# Tuning a helical minibinder for a Halorussus DUF7344 protein

The starting design is a 75-residue minibinder that lays two helices across a mostly helical surface of its target, a DUF7344 domain-containing protein from Halorussus.

Target sequence: MSENGGNDESDGNDGDRDDAPAECDDGRDRAKAHDDRPAGSVTLSLDATLELLANHDRRAIVAYLRDASDRTATVSELSDHLVERRAERTGERPGQSHVYSTLYHIHIPKLVDAGVVDYDARTEEVRYWGSERLETWHDRIERNES

Starting binder: DRAEAIFRILIKQADYIDDIIEYLELAKEESDDDEIDEIIEFIISLLEKMQEELKKILRKFMEEFEEEEEEDEED

In silico complex, binder last:
Amino acid sequence: MSENGGNDESDGNDGDRDDAPAECDDGRDRAKAHDDRPAGSVTLSLDATLELLANHDRRAIVAYLRDASDRTATVSELSDHLVERRAERTGERPGQSHVYSTLYHIHIPKLVDAGVVDYDARTEEVRYWGSERLETWHDRIERNES
Amino acid sequence: DRAEAIFRILIKQADYIDDIIEYLELAKEESDDDEIDEIIEFIISLLEKMQEELKKILRKFMEEFEEEEEEDEED
Repeated sequence: MSENGGNDESDGNDGDRDDAPAECDDGRDRAKAHDDRPAGSVTLSLDATLELLANHDRRAIVAYLRDASDRTATVSELSDHLVERRAERTGERPGQSHVYSTLYHIHIPKLVDAGVVDYDARTEEVRYWGSERLETWHDRIERNES
Repeated sequence: DRAEAIFRILIKQADYIDDIIEYLELAKEESDDDEIDEIIEFIISLLEKMQEELKKILRKFMEEFEEEEEEDEED
């Protein structure tokens, strides 16, 4: 049962699809050009979940927000948290403005696009909504290995 | 569970690749040399391709884990 056949480093050519649809699909192949906006509810695909969690800063952001009593934090608070977490991990304090920039231009937009948070530019507050799938995988990644 | 342990190891590899890419981007910002910038961008593109392949493995892992949970509830 320890079957590990996951060595397909063949050519990551991703123009091809594996999901050839069943034959009685009468035009359900929506243009998969942009995606992805599931309507209204926080429904998170596996791809979106992985995209959010395969980054240590975004995992730290999610952890901070999940632990916040009102599920809200300012960008400044998140930036301070990320600077501390990176200093703990690397032994070097990163530049504050660099961390703020990645938070503002990369991480928050990805979280907003996935519907996991809302961002209010006037107050610079990030409000966490979350997703059951995201939190399940977040826990698995962060699980204590005792 | 061995499967979860493997997944956590692979996620950590993705973290390391992110770290390398970020340091390379900082080095590019400090460089005034267009040739050096182009080399750094090329290396970053290779690392991004490696990361994409790693994510494909991670996604298959997540799919299999959830498929097991789905079988427990539906059938």

On the binder's first helix, Phe7, Arg8 and Ile11 gather around target Ile141, while Asp15, Asp18, Asp19 and Glu22 face a polar stretch rich in histidine and arginine. On the second, Leu58, Met62, Phe65 and Glu66 cover a patch formed by target Leu46, Leu50 and Trp137.

All structures and binding outcomes here are model predictions, so experiments might disagree. Each mutant is built on, and compared with, the best design so far, called the incumbent.

## 1. R2E/D19V/K60E

Would R2E/D19V/K60E disrupt binding to the target?

Result: No, predicted binding looks undisturbed, and the starting design stays the incumbent.

Binder Asp19 hydrogen-bonds to target His56 and forms a salt bridge with target Arg89, whereas valine only grazes that arginine. Binder positions 2 and 60 make no lasting contact before or after. In this combination, Asp19's polar links seem dispensable.

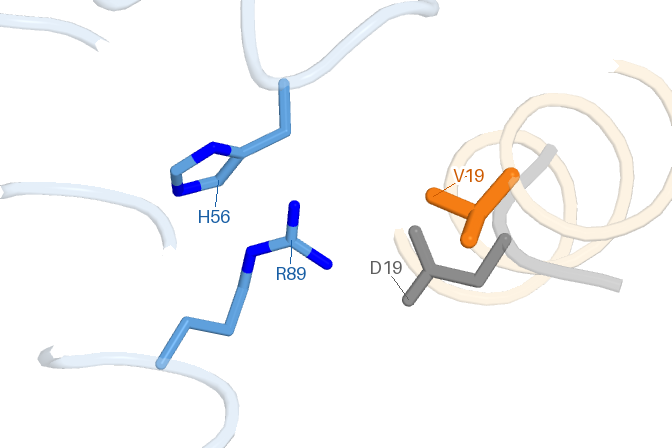
D19V beside target His56 and Arg89, with the old side chain in gray, the new one in orange and target residues in blue. Dashes in these pictures mark polar contacts in a single prediction; some don't hold up in repeat predictions, and the text doesn't count them.

## 2. E22Q/K56E/E66K

Does E22Q/K56E/E66K strengthen or weaken the complex?

Result: It greatly weakens the modelled complex and is discarded.

Binder Gln22 keeps a hydrogen bond to target His98 but loses the salt bridge to target Arg86. Binder Lys66 gives up contacts with target Leu46 and Trp137 and puts a positive charge beside target Arg133, formerly a salt-bridge partner. Binder position 56 stays out of contact. Either broken charge pair could contribute.

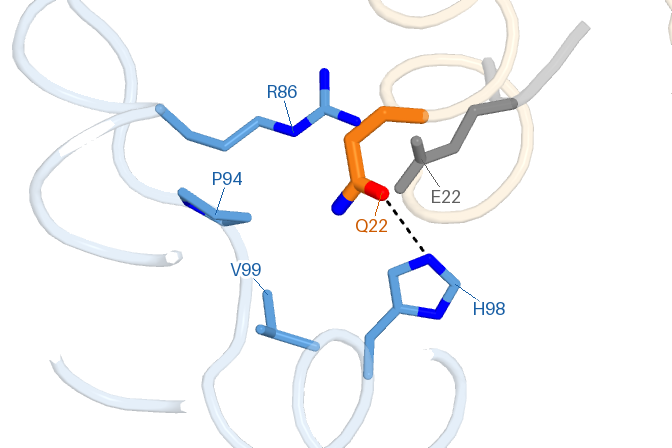
E22Q with target Arg86, Pro94, His98 and Val99.

## 3. E66S

Briefly, what does E66S do to binding?

Result: It impairs predicted binding, so Glu66 stays.

Binder Glu66 rests against target Leu46, pairs with target Arg133 and hydrogen-bonds to target Trp137. Serine, short and neutral, only brushes the leucine. This site probably needs glutamate's reach and charge.

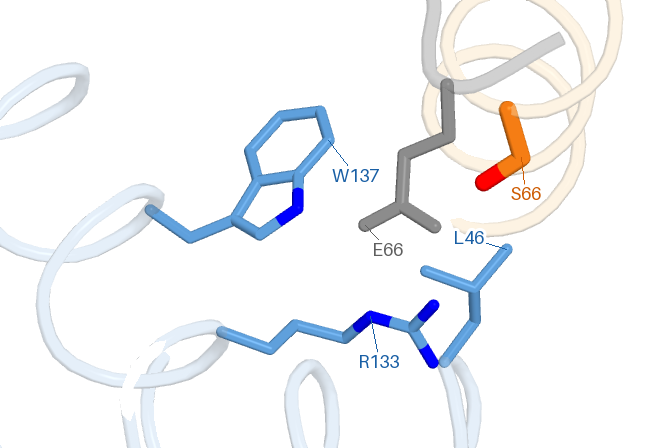
E66S with target Leu46, Arg133 and Trp137.

## 4. E69Q

Is binding lost with E69Q?

Result: No, it is predicted to be preserved, and the incumbent is unchanged.

Binder Glu69 forms a salt bridge with target Arg140, which the similarly sized but neutral glutamine hardly contacts. That bridge apparently adds little, as is common for charge pairs that water can reach.

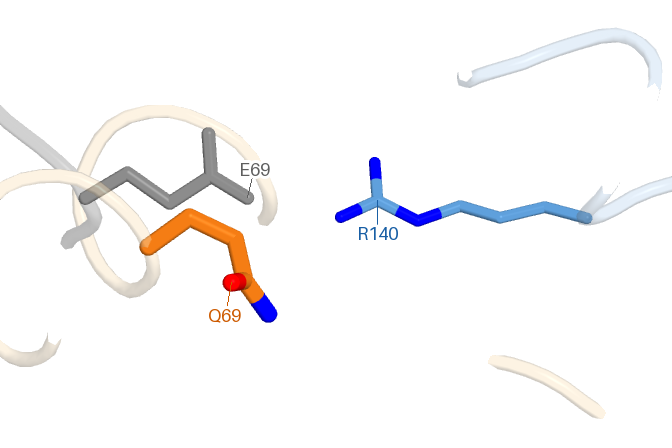
E69Q beside target Arg140.

## 5. E66P

Could E66P boost the binder's affinity?

Result: No, it reduces predicted affinity and is dropped.

Proline forfeits the glutamate's contacts with target Leu46, Arg133 and Trp137, and binder Glu69 loses its bridge to target Arg140. A backbone hydrogen bond from Pro66 to Arg140 and a bridge from binder Glu67 to Arg133 do not appear to compensate. Proline may also strain the helix.

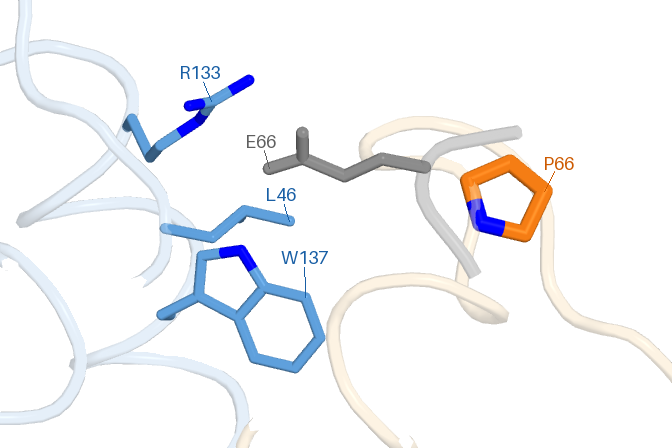
E66P with target Leu46, Arg133 and Trp137.

## 6. R59F

Is binding preserved, improved or reduced following R59F?

Result: Preserved, by prediction, so the incumbent holds.

The binder's Arg59 forms a salt bridge with target Asp47. Phenylalanine instead lies against target Leu46, Asp47 and Leu50. The added nonpolar contact may roughly repay the lost charge pair.

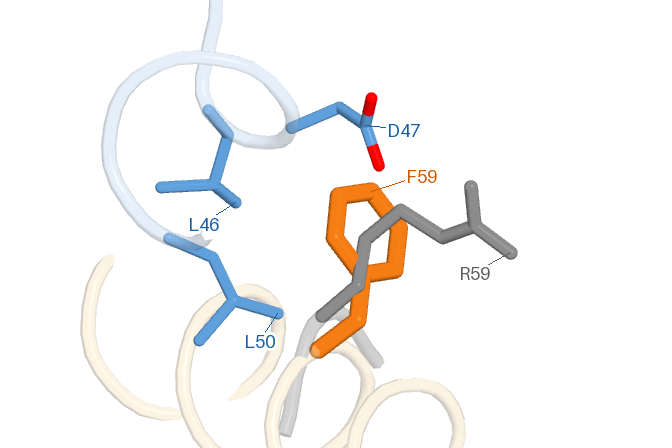
R59F with target Leu46, Asp47 and Leu50.

## 7. R2L/R8F/M62E

Would R2L/R8F/M62E disrupt binding?

Result: Yes, predicted binding is severely disrupted, and the mutant is discarded.

This binder cannot be placed reliably on the target, so its contacts are unknown. In the incumbent, Arg2 has no lasting partner, Arg8 meets target Ile141 and Glu145, and Met62 nestles among target Leu46, Thr49, Leu50 and Trp137. A charge in that greasy patch is a plausible culprit, though M62E is not tested alone.

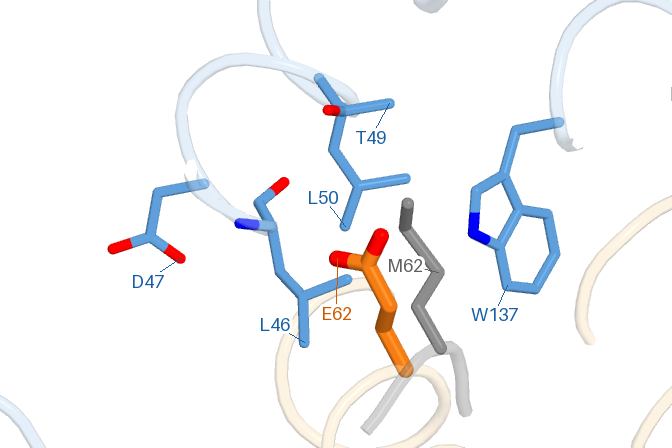
M62E with target Leu46, Thr49, Leu50 and Trp137.

## 8. F65W

Does F65W strengthen or weaken the complex?

Result: It does neither in the model, and Phe65 remains.

Binder Phe65 leans on target Trp137. Tryptophan keeps that contact and also reaches target Arg140, so there seems to be room for a larger ring but little reward.

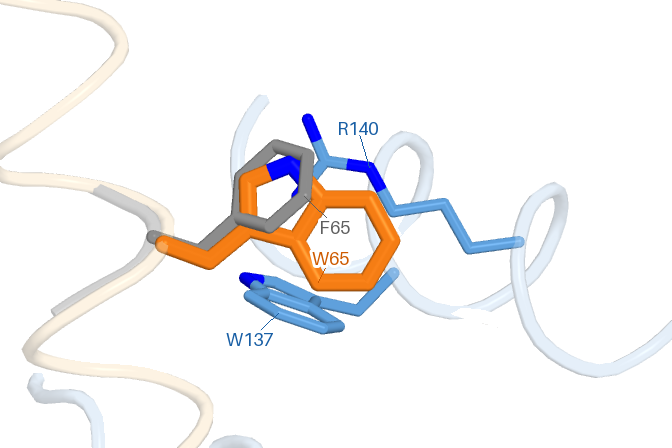
F65W with target Trp137 and Arg140.

## 9. K60W

In short, how does K60W affect binding?

Result: It has no appreciable predicted effect and is not kept.

Neither lysine nor tryptophan at binder position 60 holds a contact with the target. A big hydrophobic side chain presumably offers nothing without a surface to meet.

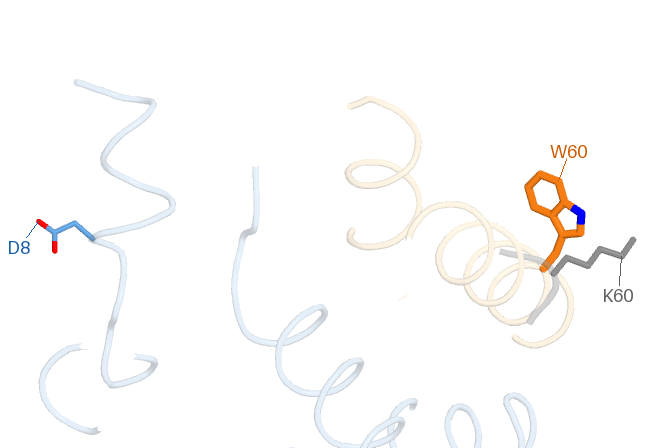
K60W with target Asp8.

## 10. R8Y/M62E/F65L

Is binding lost with R8Y/M62E/F65L?

Result: Yes, computed binding declines sharply, and the incumbent stands.

Binder Tyr8 trades a salt bridge to target Glu145 for contact along target Arg140, Ile141 and Asn144. Binder Leu65 still meets target Trp137. Binder Glu62 retains target Leu46 and Trp137 but loses Thr49 and Leu50. Both mutants carrying M62E fare very poorly, which suggests a cost for burying charge, although both also put an aromatic ring at position 8.

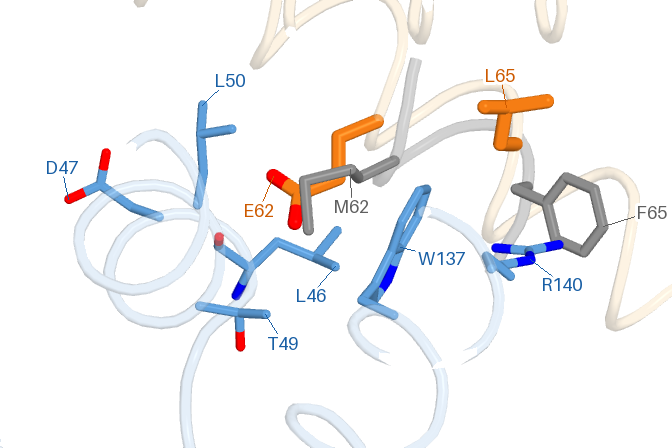
M62E and F65L with target Leu46, Thr49, Leu50, Trp137 and Arg140.

## 11. I11G/D18A/D19R

Could I11G/D18A/D19R boost affinity for the target?

Result: No, affinity is expected to fall, and the mutant is set aside.

Glycine removes binder Ile11's contacts with target Ala54 and Ile141, and alanine removes binder Asp18's hydrogen bond to target Asn55. Binder Arg19 faces target Arg89 with a like charge where there was a salt bridge. Lost contacts, repulsion and a more flexible helix could all play a part.

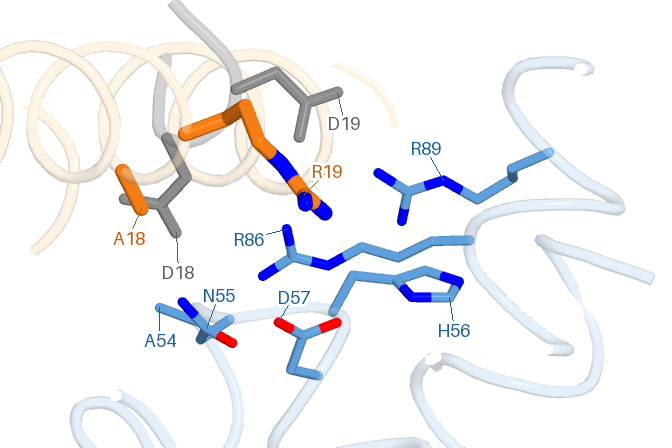
D19R and D18A with target Asn55, His56, Arg86 and Arg89.

## 12. R8M

Is binding preserved, improved or reduced following R8M?

Result: Predicted binding is improved, and this mutant becomes the incumbent.

Binder Arg8 touches target Ile141 and pairs with target Glu145. Methionine gives up the salt bridge and settles against target Ile141, Asn144 and Glu145. Elsewhere, binder Glu66 gains packing against target Trp137, while binder Asp15 comes near the like-charged Glu145. A flexible nonpolar chain seems to suit the surface around Ile141 better than a charged one.

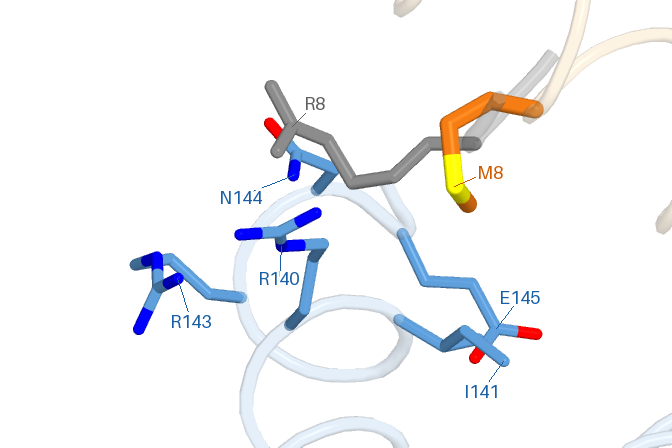
R8M with target Arg140, Ile141, Asn144 and Glu145.

## 13. I11W

Would I11W disrupt binding?

Result: Yes, modelled binding is weakened, so the R8M incumbent stays.

Binder Ile11 touches target Ala54 and Ile141, and tryptophan adds target Leu50 and Leu53. However, binder Phe7 loses Ile141, and binder Asp15 loses its hydrogen bond to the backbone of target His56. The bulky ring may gain its contacts by prying its neighbours away.

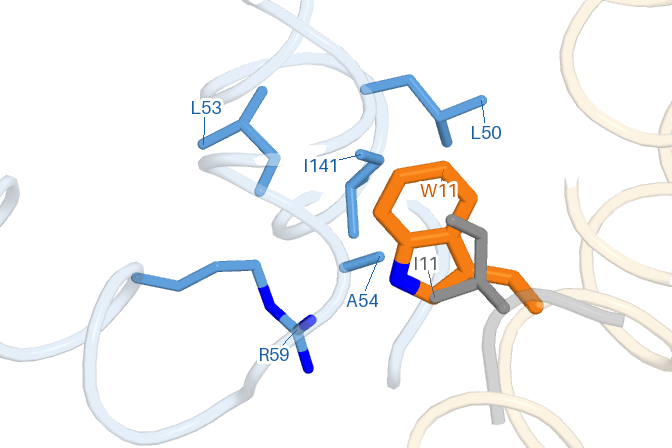
I11W with target Leu50, Leu53, Ala54 and Ile141.

## 14. F7D/A14L/K55W

Does F7D/A14L/K55W strengthen or weaken the complex?

Result: It is predicted to weaken it greatly and is not carried forward.

Binder Phe7 lies against target Trp137 and Ile141, whereas aspartate pairs with target Arg140. Binder Leu14 makes fuller contact with target Ala54, and binder Trp55 keeps target Leu50 but loses the bridge to target Glu51. Binder Met8, Met62 and Glu69 also shed contacts. Losing the phenyl ring may matter most, but the substitutions cannot be separated.

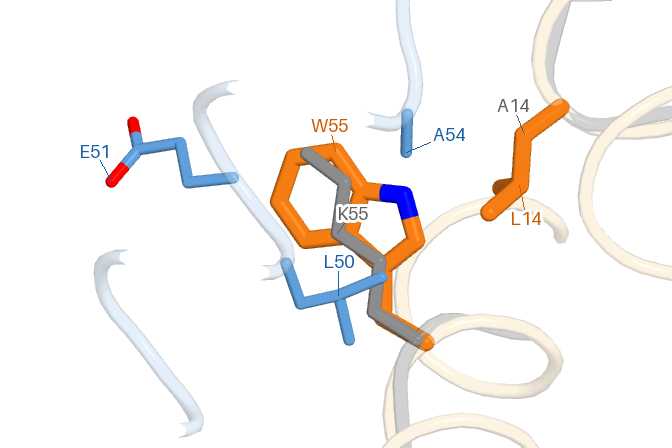
K55W and A14L with target Leu50, Glu51 and Ala54.

## 15. E4M/L26F/R59L

Briefly, what does E4M/L26F/R59L do to binding?

Result: It improves predicted binding, and all three substitutions join R8M in the new incumbent.

Binder Met4 rests on target Arg140 and Asn144, which Glu4 only skims in the previous incumbent. Binder Phe26 likewise firms up a glancing contact with target His98. Binder Leu59 exchanges the salt bridge to target Asp47 for contact with target Leu46. Closer packing probably explains the gain, though no single substitution can claim it.

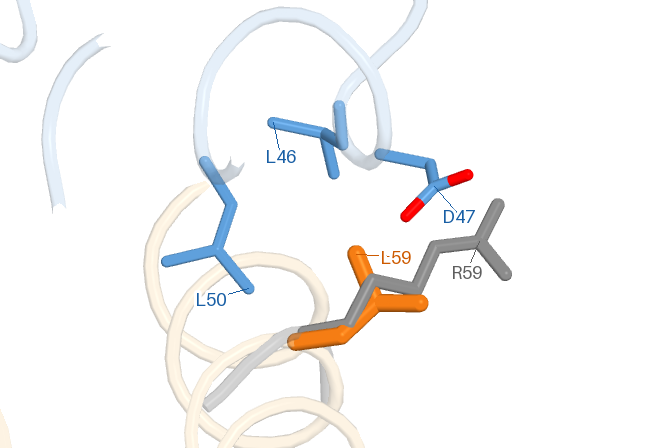
R59L with target Leu46, Asp47 and Leu50.

## 16. E22Q

Is binding lost with E22Q?

Result: Yes, predicted binding declines, and Glu22 is retained.

Binder Glu22 forms a salt bridge with target Arg86, hydrogen-bonds to target His98 and touches target Thr102. Glutamine manages only a hydrogen bond to Arg86, and binder Glu66 also loses packing against target Trp137. Since glutamine is nearly the same shape, the charge appears valuable, even with target Asp57 nearby.

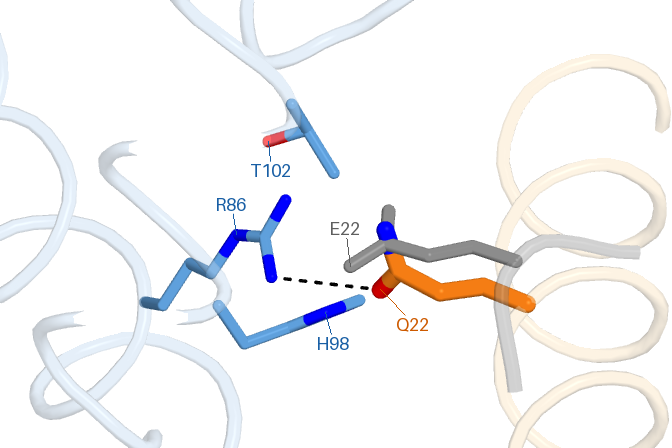
E22Q with target Arg86, His98 and Thr102.

## 17. E69R

Could E69R boost affinity?

Result: No, computed affinity stays about level, and the incumbent holds.

The binder's salt bridge to target Arg140 becomes a meeting of positive charges, while binder Phe65 gains contact with that arginine. Together with E69Q, this suggests that charge at position 69 matters little.

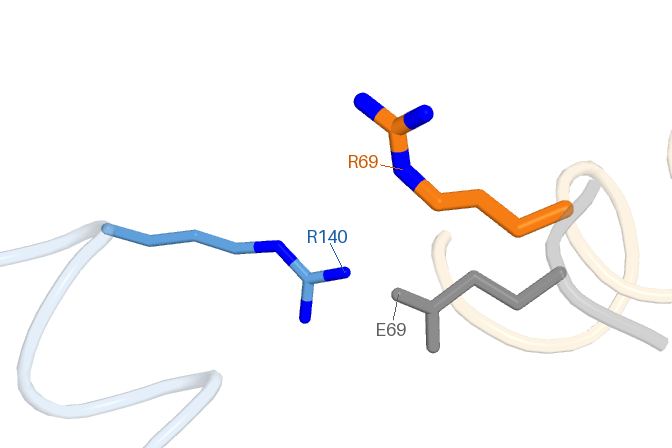
E69R beside target Arg140.

## 18. I11L/D15L/E22Q

Is binding preserved, improved or reduced following I11L/D15L/E22Q?

Result: Reduced, according to the prediction, so the incumbent stays.

Binder Leu11 sits more snugly on target Ala54 and Ile141. Binder Leu15 touches target Ala54, Asn55 and His56, but lacks aspartate's hydrogen bond to the His56 backbone and its bridge to the target's Arg59. Binder Gln22 makes no lasting contact. E22Q is unfavorable alone, so the effect of the leucines is unresolved.

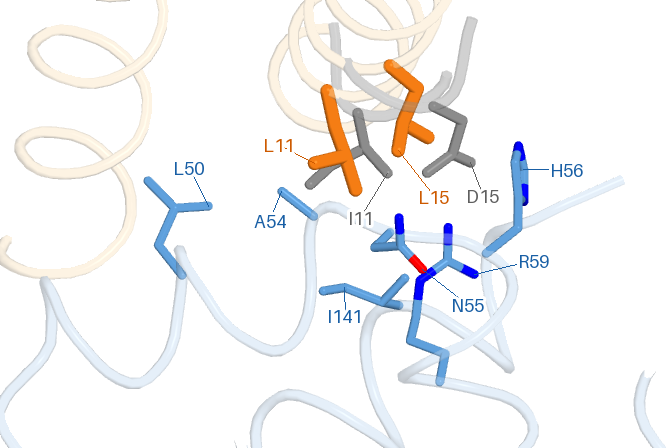
D15L and I11L with target Ala54, Asn55, His56, Arg59 and Ile141.

## The final design

The best design is mutant 15, which carries E4M/R8M/L26F/R59L. It is predicted to bind far better than the start, and its interface is modelled with confidence.

Final binder: DRAMAIFMILIKQADYIDDIIEYLEFAKEESDDDEIDEIIEFIISLLEKMQEELKKILLKFMEEFEEEEEEDEED

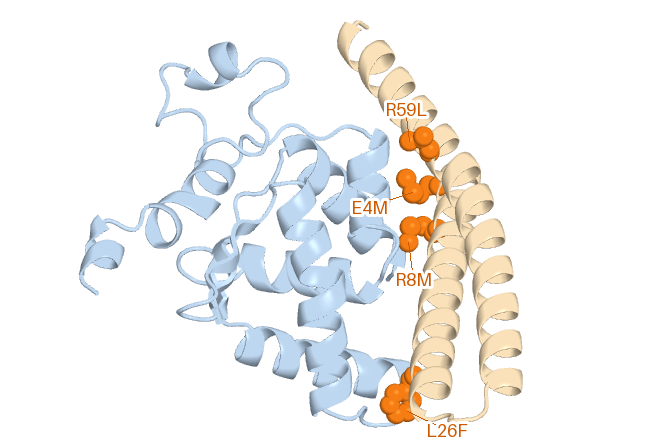
The whole final complex, with the target in pale blue, the binder in pale orange and the E4M/R8M/L26F/R59L side chains as orange spheres.

## What this target wants from a binder

The predictions favor hydrophobic cover over target Leu46, Leu50, Trp137 and Ile141. Binder Phe7 and Met62 appear central, although that evidence comes from combined substitutions. Methionine is preferred to arginine at binder position 8, and Met4, Phe26 and Leu59 help as a group. Position 11 seems to suit a medium-sized nonpolar side chain such as isoleucine.

They also favor glutamate at binder positions 22 and 66, facing target Arg86 and Arg133. Each combines a salt bridge with hydrogen bonding and packing. The bridges from binder positions 19, 59 and 69 look replaceable by comparison.

The predictions argue against removing either key glutamate or crowding position 11 with tryptophan and, less directly, against acids at positions 7 and 62. Extra bulk alone, as with tryptophan at binder position 60 or 65, brings no predicted gain.